A methionine on a loop of shikimate kinase, an enzyme taken here from Pseudomonadota, lies against the first helix of a 70-residue minibinder. Around it the site mixes hydrophobic side chains with charged ones.

Target sequence: MRLIIIGPMASGKSVVGKKLSKRMGLDFFDTDKQIEKKAGVSISWIFDVEGEKKFREREFEELSNIINYEDSVISTGGGIILREQNRNLLKKGTCIYLETSIQTQLERTMNDKERPLLEGVDDKEETLREIAKFRNPIYESCSDIIIKESNNPNEVVDSIILNLEKRK

Starting binder: SSPELEALREELIEKQMYWGEFAEMLMQREAGDGGGAAEMEHLKRFRAKYAAIKKEYQDFARFYAEQAAQ

Here is the predicted structure of the unmutated complex.
Amino acid sequence: MRLIIIGPMASGKSVVGKKLSKRMGLDFFDTDKQIEKKAGVSISWIFDVEGEKKFREREFEELSNIINYEDSVISTGGGIILREQNRNLLKKGTCIYLETSIQTQLERTMNDKERPLLEGVDDKEETLREIAKFRNPIYESCSDIIIKESNNPNEVVDSIILNLEKRK
Amino acid sequence: SSPELEALREELIEKQMYWGEFAEMLMQREAGDGGGAAEMEHLKRFRAKYAAIKKEYQDFARFYAEQAAQ
């Protein structure tokens, strides 16, 4: 059984993925963490030095490797669905889309820092809405299961398991 | 639509994907802990690039909208 978790940033893919893997006795992988582990540097460093194209190549290579594990839960980066090659790999497992509202993304990325990296709350919200407008149809088209957000990760995991049982 | 307009749309999509990924990385790092000195150095370089990437996307999106309206 191969379970792949997709969704936007701050959707809780890693938290939900870890809980799901423990509940089902499956191995857990996070594609972004695997890329960083192999590179020995952060993803932002890879983007800065090697560029986005090289990061996407690393992302594809890592997903290609991980997808071969039969008994796994795979959490993915928010942009993994942007390339057709990755979307084709997602078909080798059950793809689970964690829907997440713009409001929840804002709340989970809010911090107490004096100066945000993005300008103002309105600019941040506009940015998230523009990203969602482009990506949400792709998340939906790639998914076998769509899970409504919840403030309780255990409810999200319960919903995933219920949907898996219905699909057999 | 024309082959030229389709090519412009593909470029718009790529610019939007690039800008979107950059923006998400900034938001994730703002919400996370700071990490070590090497991470802070790269964060500063990354923040310096964002304004240019955003401007490039926004300028191209305006240009595309003008072309698509013709």

All structures and outcomes here are computed, so each verdict comes from a prediction and not from an assay. At the start, the binder's first helix meets target Met9, Phe47, Phe134 and their neighbours, while its second helix reaches target Asp48, Asp123 and Glu130. Each mutant is made from the best design so far, called the parent, and is ranked against it. Replacements are always in the binder.

The first mutant is Glu24 to Tyr. This first-helix glutamate rests against target Met9 and forms a salt bridge with target Arg135. Predicted binding is on par with the parent, which stays in place. The tyrosine gives up the salt bridge but touches target Met9, Leu128 and Ile131, so added hydrophobic contact may make up for the lost charge pair.

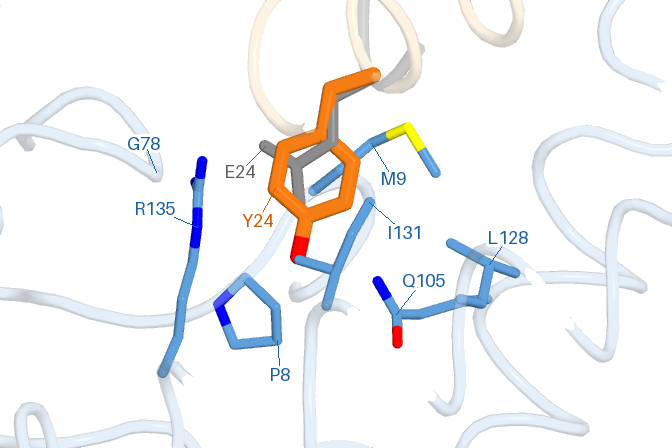
Glu24 to Tyr, with the old side chain in gray, the new one in orange, and target residues including Met9, Leu128, Ile131 and Arg135 in blue. Only one of the repeated predictions is pictured each time, with dashes for its possible hydrogen bonds; the text goes by what most predictions agree on, which may be fewer bonds.

Gln16 to Tyr comes with Met27 to Tyr, both in the first helix. Gln16 hydrogen-bonds to the backbone of target Glu130 and leans on target Phe134, while Met27 sits among target Met9, Leu118, Lys124, Thr127 and Leu128. From what the model says, the pair greatly diminishes binding, and it is dropped. The mutant cannot be placed reliably on the target. A rigid ring may fit poorly where a flexible methionine lay, but either replacement could be responsible.

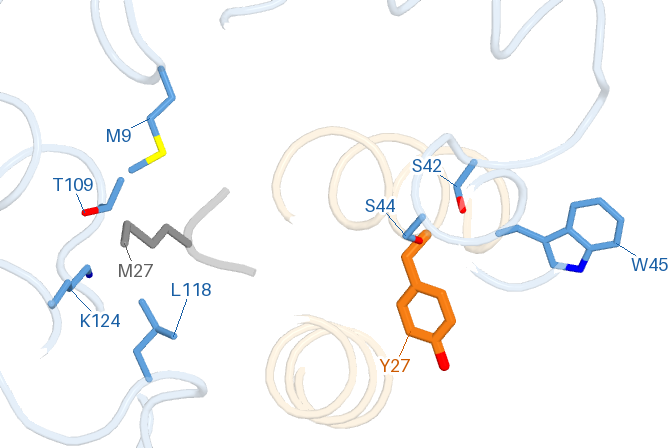
Met27 to Tyr, laid onto the parent's pose, near target Met9, Thr109, Leu118 and Lys124.

The next mutant joins Met17 to Thr with His42 to Leu. Met17, in the first helix, contacts target Leu82 and Phe134, and His42, in the second, contacts target Trp45. The computed effect is to lower affinity sharply, so the parent stands. No dependable pose emerges. Short, polar threonine may cover the hydrophobic patch poorly, although its effect cannot be separated from that of the leucine.

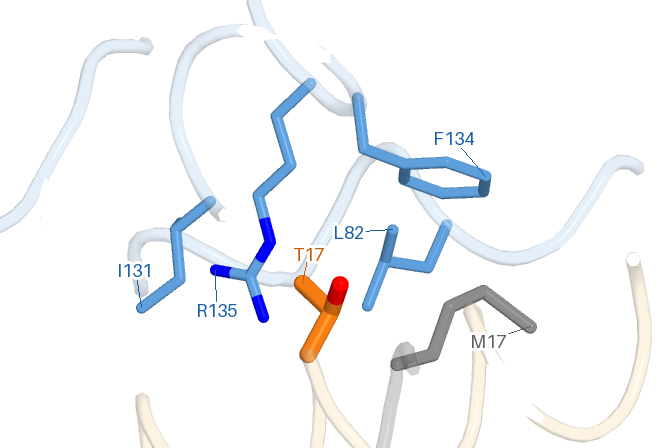
Met17 to Thr, superimposed on the parent's pose, beside target Leu82, Ile131 and Phe134.

Met17 to Ile is paired with Asp33 to Phe. Met17 again starts against target Leu82 and Phe134, and Asp33, in the loop between the binder's helices, has no lasting partner. The replacements boost predicted affinity, and this mutant becomes the parent. Ile17 keeps the methionine's contacts, while Phe33 lies against target Arg115 and makes a backbone hydrogen bond to target Asn111. Binder His42 loses touch with target Trp45. The gain could come from a less flexible hydrophobe at 17, a newly engaged loop, or both.

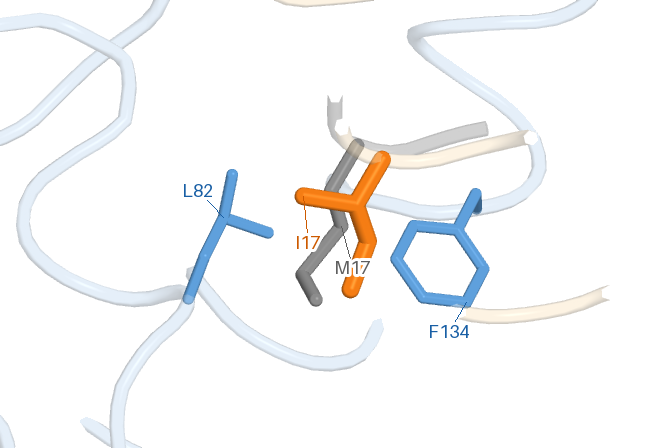
Met17 to Ile, with target Leu82 and Phe134.

Glu21 to Ser changes a first-helix residue that lies on target Phe47 and forms a salt bridge with target Arg56. The mutant is predicted to bind more tightly than the parent and takes its place. Serine still touches target Phe47 and hydrogen-bonds to target Glu52 and Arg56. Elsewhere, salt bridges from binder Glu14 to target Arg83 and from binder Lys49 to target Asp48 disappear. A small neutral hydroxyl probably suits this spot because it can serve the arginine without bringing negative charge near target Glu52.

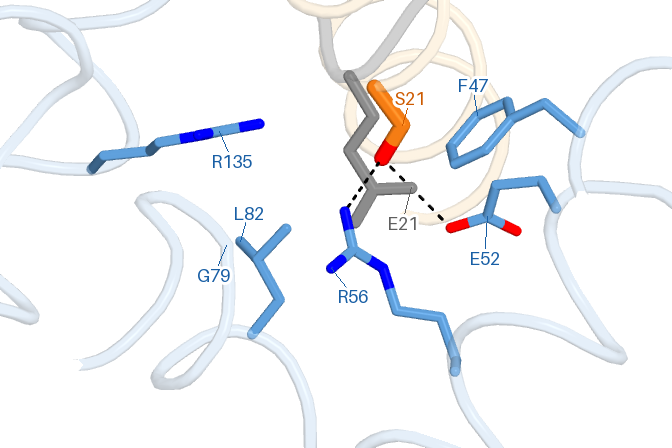
Glu21 to Ser, among target Phe47, Glu52, Arg56 and Arg135.

Leu26 to Val is tried with Tyr57 to Asn. In the first helix Leu26 touches target Gly120 and Val121, and in the second Tyr57 hydrogen-bonds to target Glu130. According to the model, binding is likely much diminished, and neither is kept. There is no trustworthy pose to inspect. Asparagine may be too short to reach the glutamate, and valine favors a helix less than leucine does, but both explanations are conjecture.

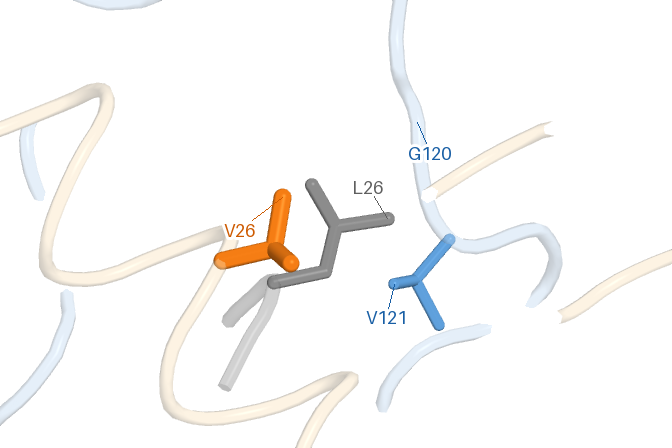
Leu26 to Val, laid onto the parent's pose, next to target Gly120 and Val121.

Met27 to Tyr returns, now with Lys49 to Gly. Met27 is surrounded by target Met9, Val121, Lys124, Thr127 and Leu128, whereas Lys49, in the second helix, only grazes target Phe47. What this does to the binder is lower its predicted affinity steeply, leaving the parent unchanged. Again the pose is uncertain. The shared tyrosine casts suspicion on position 27, though glycine could also destabilize the second helix.

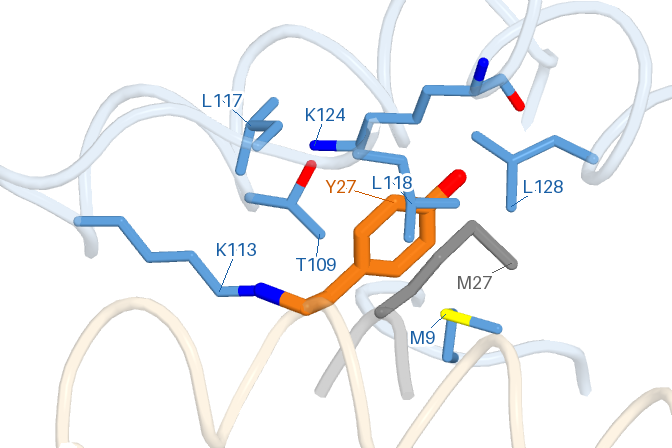
Met27 to Tyr, with target Met9, Leu118, Lys124 and Leu128.

Tyr18 to Glu and Arg29 to Tyr both fall in the first helix. Tyr18 rests on target Glu52, and Arg29 touches target Ser44 and pairs with target Asp48. Together they boost modelled affinity, and both are carried forward. Glu18 hardly reaches target Glu52, and Tyr29 keeps the contact with target Ser44 without the salt bridge. These local contacts do not explain the gain. It may reflect a small resettling, since binder Ser21 trades its hydrogen bond to target Glu52 for one to target Arg135, and binder Glu24 now meets target Ile131.

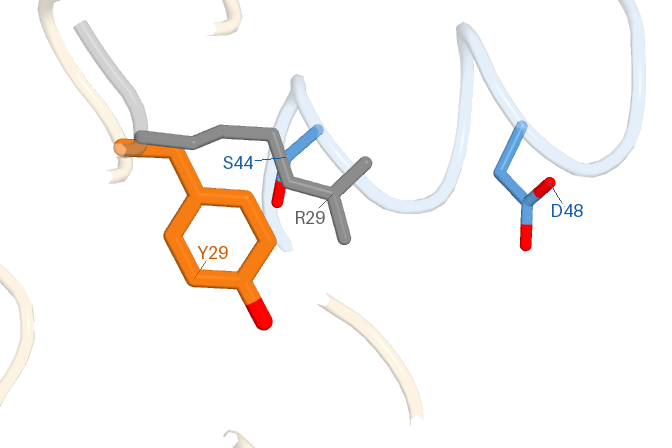
Arg29 to Tyr, beside target Ser44 and Asp48.

Glu30 to Ala and Phe33 to Tyr sit where the first helix runs into the loop. Glu30 forms a salt bridge with target Lys124 and a hydrogen bond to the backbone of target Gly120. In this parent, Phe33 makes a backbone hydrogen bond to target Arg115. Expected binding is about level with the parent, which is retained. Both new residues make backbone hydrogen bonds to target Asn111, with Ala30 against target Glu114 and Leu118 and Tyr33 against target Lys113. This region seems able to exchange one set of contacts for another.

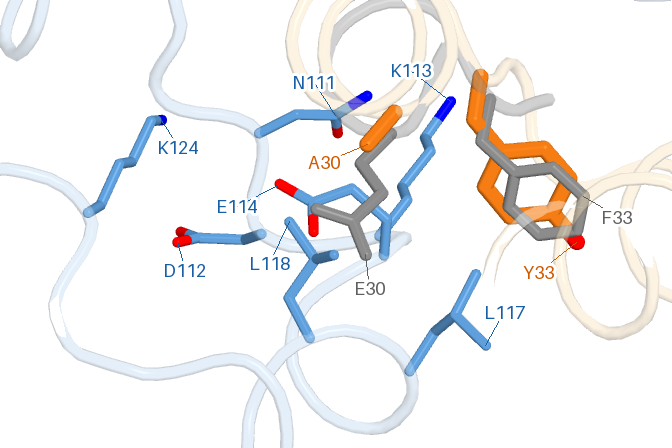
Glu30 to Ala and Phe33 to Tyr, with target Asn111, Lys113, Glu114, Leu118 and Lys124.

Ile17 to Val is combined with Met27 to Trp. Ile17 covers target Leu82 and Phe134, and Met27 occupies its pocket beside target Met9. The model suggests that the pair diminishes binding, so it is set aside. Valine keeps the same partners, and tryptophan retains target Met9, Lys124, Thr127 and Leu128 but loses target Val121. Binder Trp19 also parts from target Ile131. The bulky ring may nudge the helix, or the smaller valine may fill its patch less well.

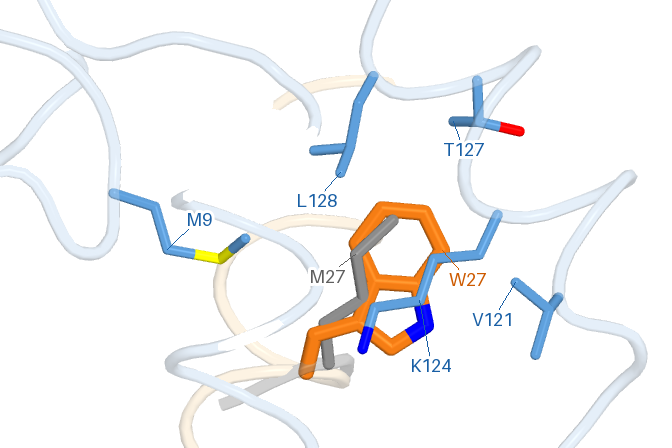
Met27 to Trp, among target Met9, Val121, Lys124, Thr127 and Leu128.

Trp19 to Leu accompanies Arg47 to Leu. From the first helix, Trp19 spans target Thr127, Glu130 and Ile131. From the second, Arg47 lies along target Leu118, Glu119 and Gly120 and hydrogen-bonds to that loop's backbone. The effect is a drop in computed affinity, and the parent remains. Leu19 makes no persistent contact, and Leu47 keeps only target Gly120. Leucine probably lacks the reach of the residues it replaces, though the loss cannot be assigned to one position.

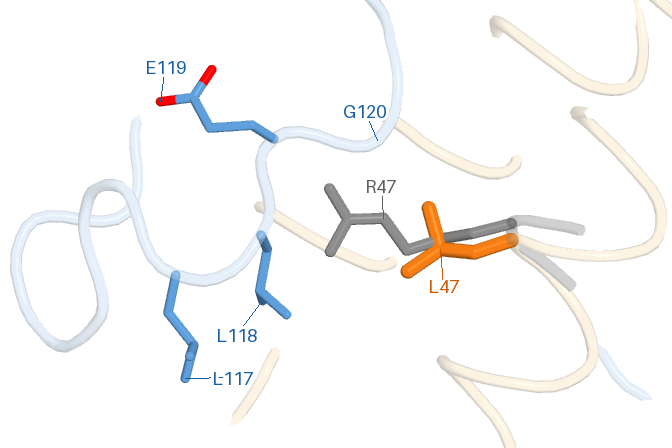
Arg47 to Leu, alongside target Leu117, Leu118, Glu119 and Gly120.

Glu24 to Lys and Gln28 to Lys change first-helix neighbours that both touch target Met9. Glu24 also contacts target Ile131 and pairs with target Arg135. The replacements severely compromise predicted affinity and are not kept. Lys24 reaches target Met9, Leu128 and Ile131 and hydrogen-bonds to target Gln105, but its positive charge sits close to target Arg135. Lys28 only brushes target Met9. Because tyrosine gave up the same salt bridge at no evident cost, repulsion is a likelier cause than the missing bridge, and Lys28 may contribute.

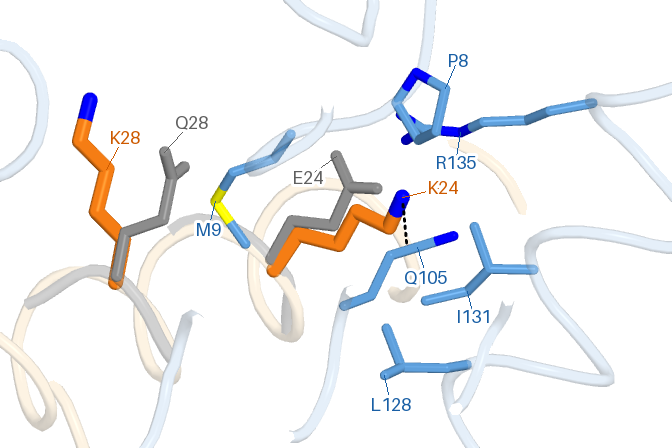
Glu24 to Lys and Gln28 to Lys, with target Met9, Gln105, Ile131 and Arg135.

Gly34 to Ala adds a methyl group to a loop residue in glancing contact with target Arg115. Modelled binding is comparable to that of the parent, so glycine stays. The alanine finds no stable partner, which suggests that this position lies at the margin of the interface.

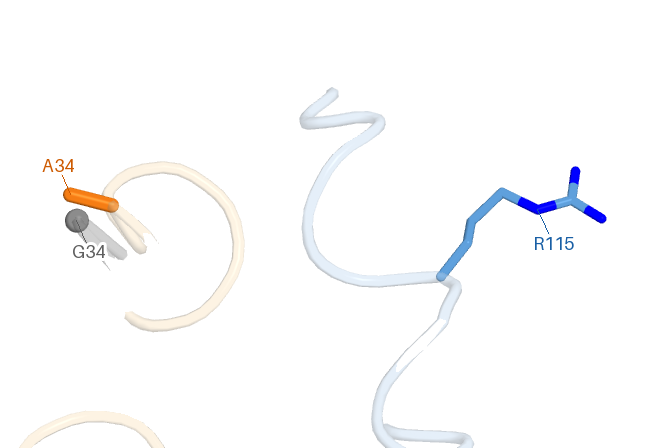
Gly34 to Ala, with target Arg115.

His42 to Phe and Phe46 to Leu lie a turn apart on the second helix. His42 touches target Ser44 and hydrogen-bonds to target Trp45 and Asp48, and Phe46 contacts target Ser44, Phe47 and Asp48. By the model's account, the pair likely enhances binding, and this mutant becomes the parent. Phe42 rests on target Ser44 and Asp48, and Leu46 on target Asp48 alone. Binder Arg45 gains contact with that aspartate, and binder Ala31 gains a backbone hydrogen bond to target Asn111. The replaced residues themselves lose contacts, so the improvement has no clear local explanation.

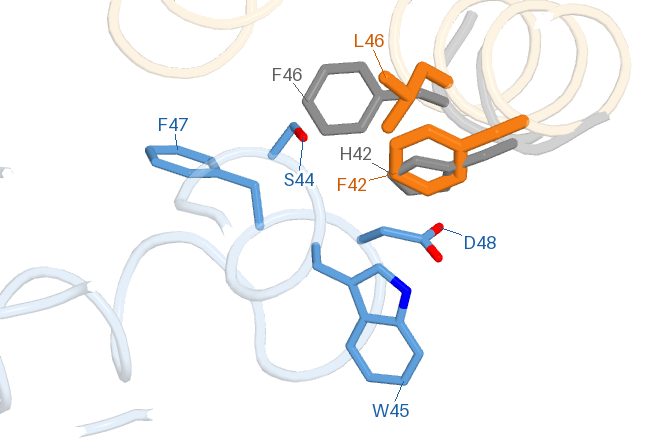
His42 to Phe and Phe46 to Leu, facing target Ser44, Trp45, Phe47 and Asp48.

Phe33 to Ile comes with Phe42 to Leu. Phe33 now makes a backbone hydrogen bond to target Asn111, and Phe42 sits on target Ser44 and Asp48. The replacements are predicted to leave affinity about the same, and the parent is kept. Ile33 scarcely meets target Asn111, and Leu42 retains only target Asp48. Neither aromatic ring appears essential in this setting.

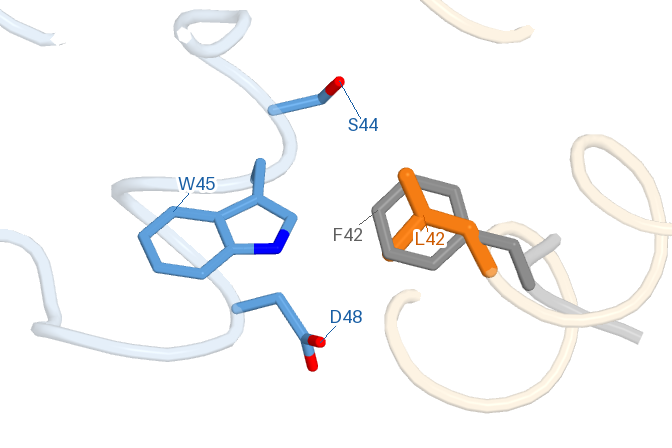
Phe42 to Leu, near target Ser44, Trp45 and Asp48.

Glu24 to Leu is paired with Arg47 to Trp. Glu24 touches target Met9 and Ile131 and bridges to target Arg135, while Arg47 now only skims target Leu117 and Leu118. Computed binding is on par with the parent, which stays. Leu24 keeps the hydrophobic contacts without the salt bridge, and Trp47 lies against target Leu117, Glu119 and Gly120. That packing, along with a regained salt bridge from binder Glu30 to target Lys124, may offset the lost charge pair.

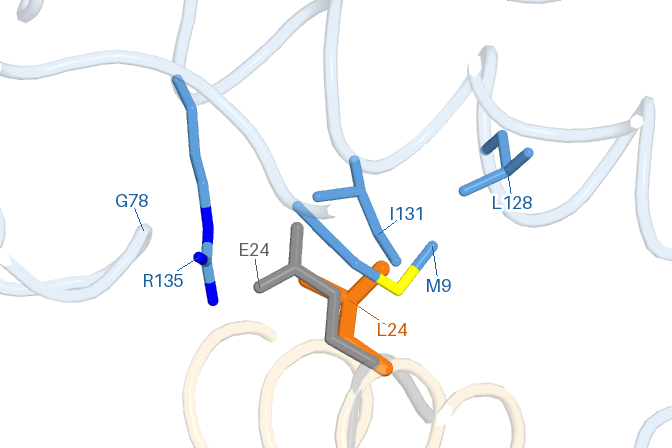
Glu24 to Leu, among target Met9, Leu128, Ile131 and Arg135.

The best design overall carries Met17 to Ile, Tyr18 to Glu, Glu21 to Ser, Arg29 to Tyr, Asp33 to Phe, His42 to Phe and Phe46 to Leu. It ranks far above the start in predicted binding, and its interface is modelled with confidence.

Final binder: SSPELEALREELIEKQIEWGSFAEMLMQYEAGFGGGAAEMEFLKRLRAKYAAIKKEYQDFARFYAEQAAQ

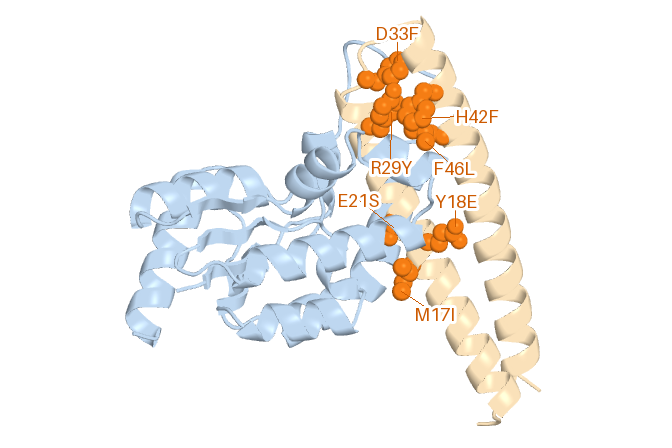
The whole final complex, with the target in pale blue, the binder in pale orange, and side chains that differ from the start as orange spheres.

The predictions favor a binder whose first helix carries most of the interface. They favor a hydrophobe such as isoleucine at 17 against target Leu82 and Phe134, tryptophan at 19 across target Thr127, Glu130 and Ile131, and flexible methionine at 27 between target Met9 and Leu128. At 21 they prefer small, neutral serine to glutamate near target Glu52 and Arg56, the only gain traced to a single replacement. Position 24 accepts either glutamate paired with target Arg135 or an uncharged side chain that covers target Met9 and Ile131.

The binder's loop is more tolerant, and in the best design it meets target Asn111 through the backbone. On the second helix, the favored arrangement gathers Phe42, Arg45, Leu46 and Lys49 around target Asp48, with binder Lys54 paired to target Asp123 and binder Tyr57 bonded to target Glu130.

The predictions argue most clearly against aromatic rings at 27 and positive charge beside target Arg135. Tyrosine at 16, threonine at 17, leucine at 19, valine at 26, lysine at 28, glycine at 49 and asparagine at 57 also deserve caution. All of these warnings rest on paired replacements, so none is established for one residue alone.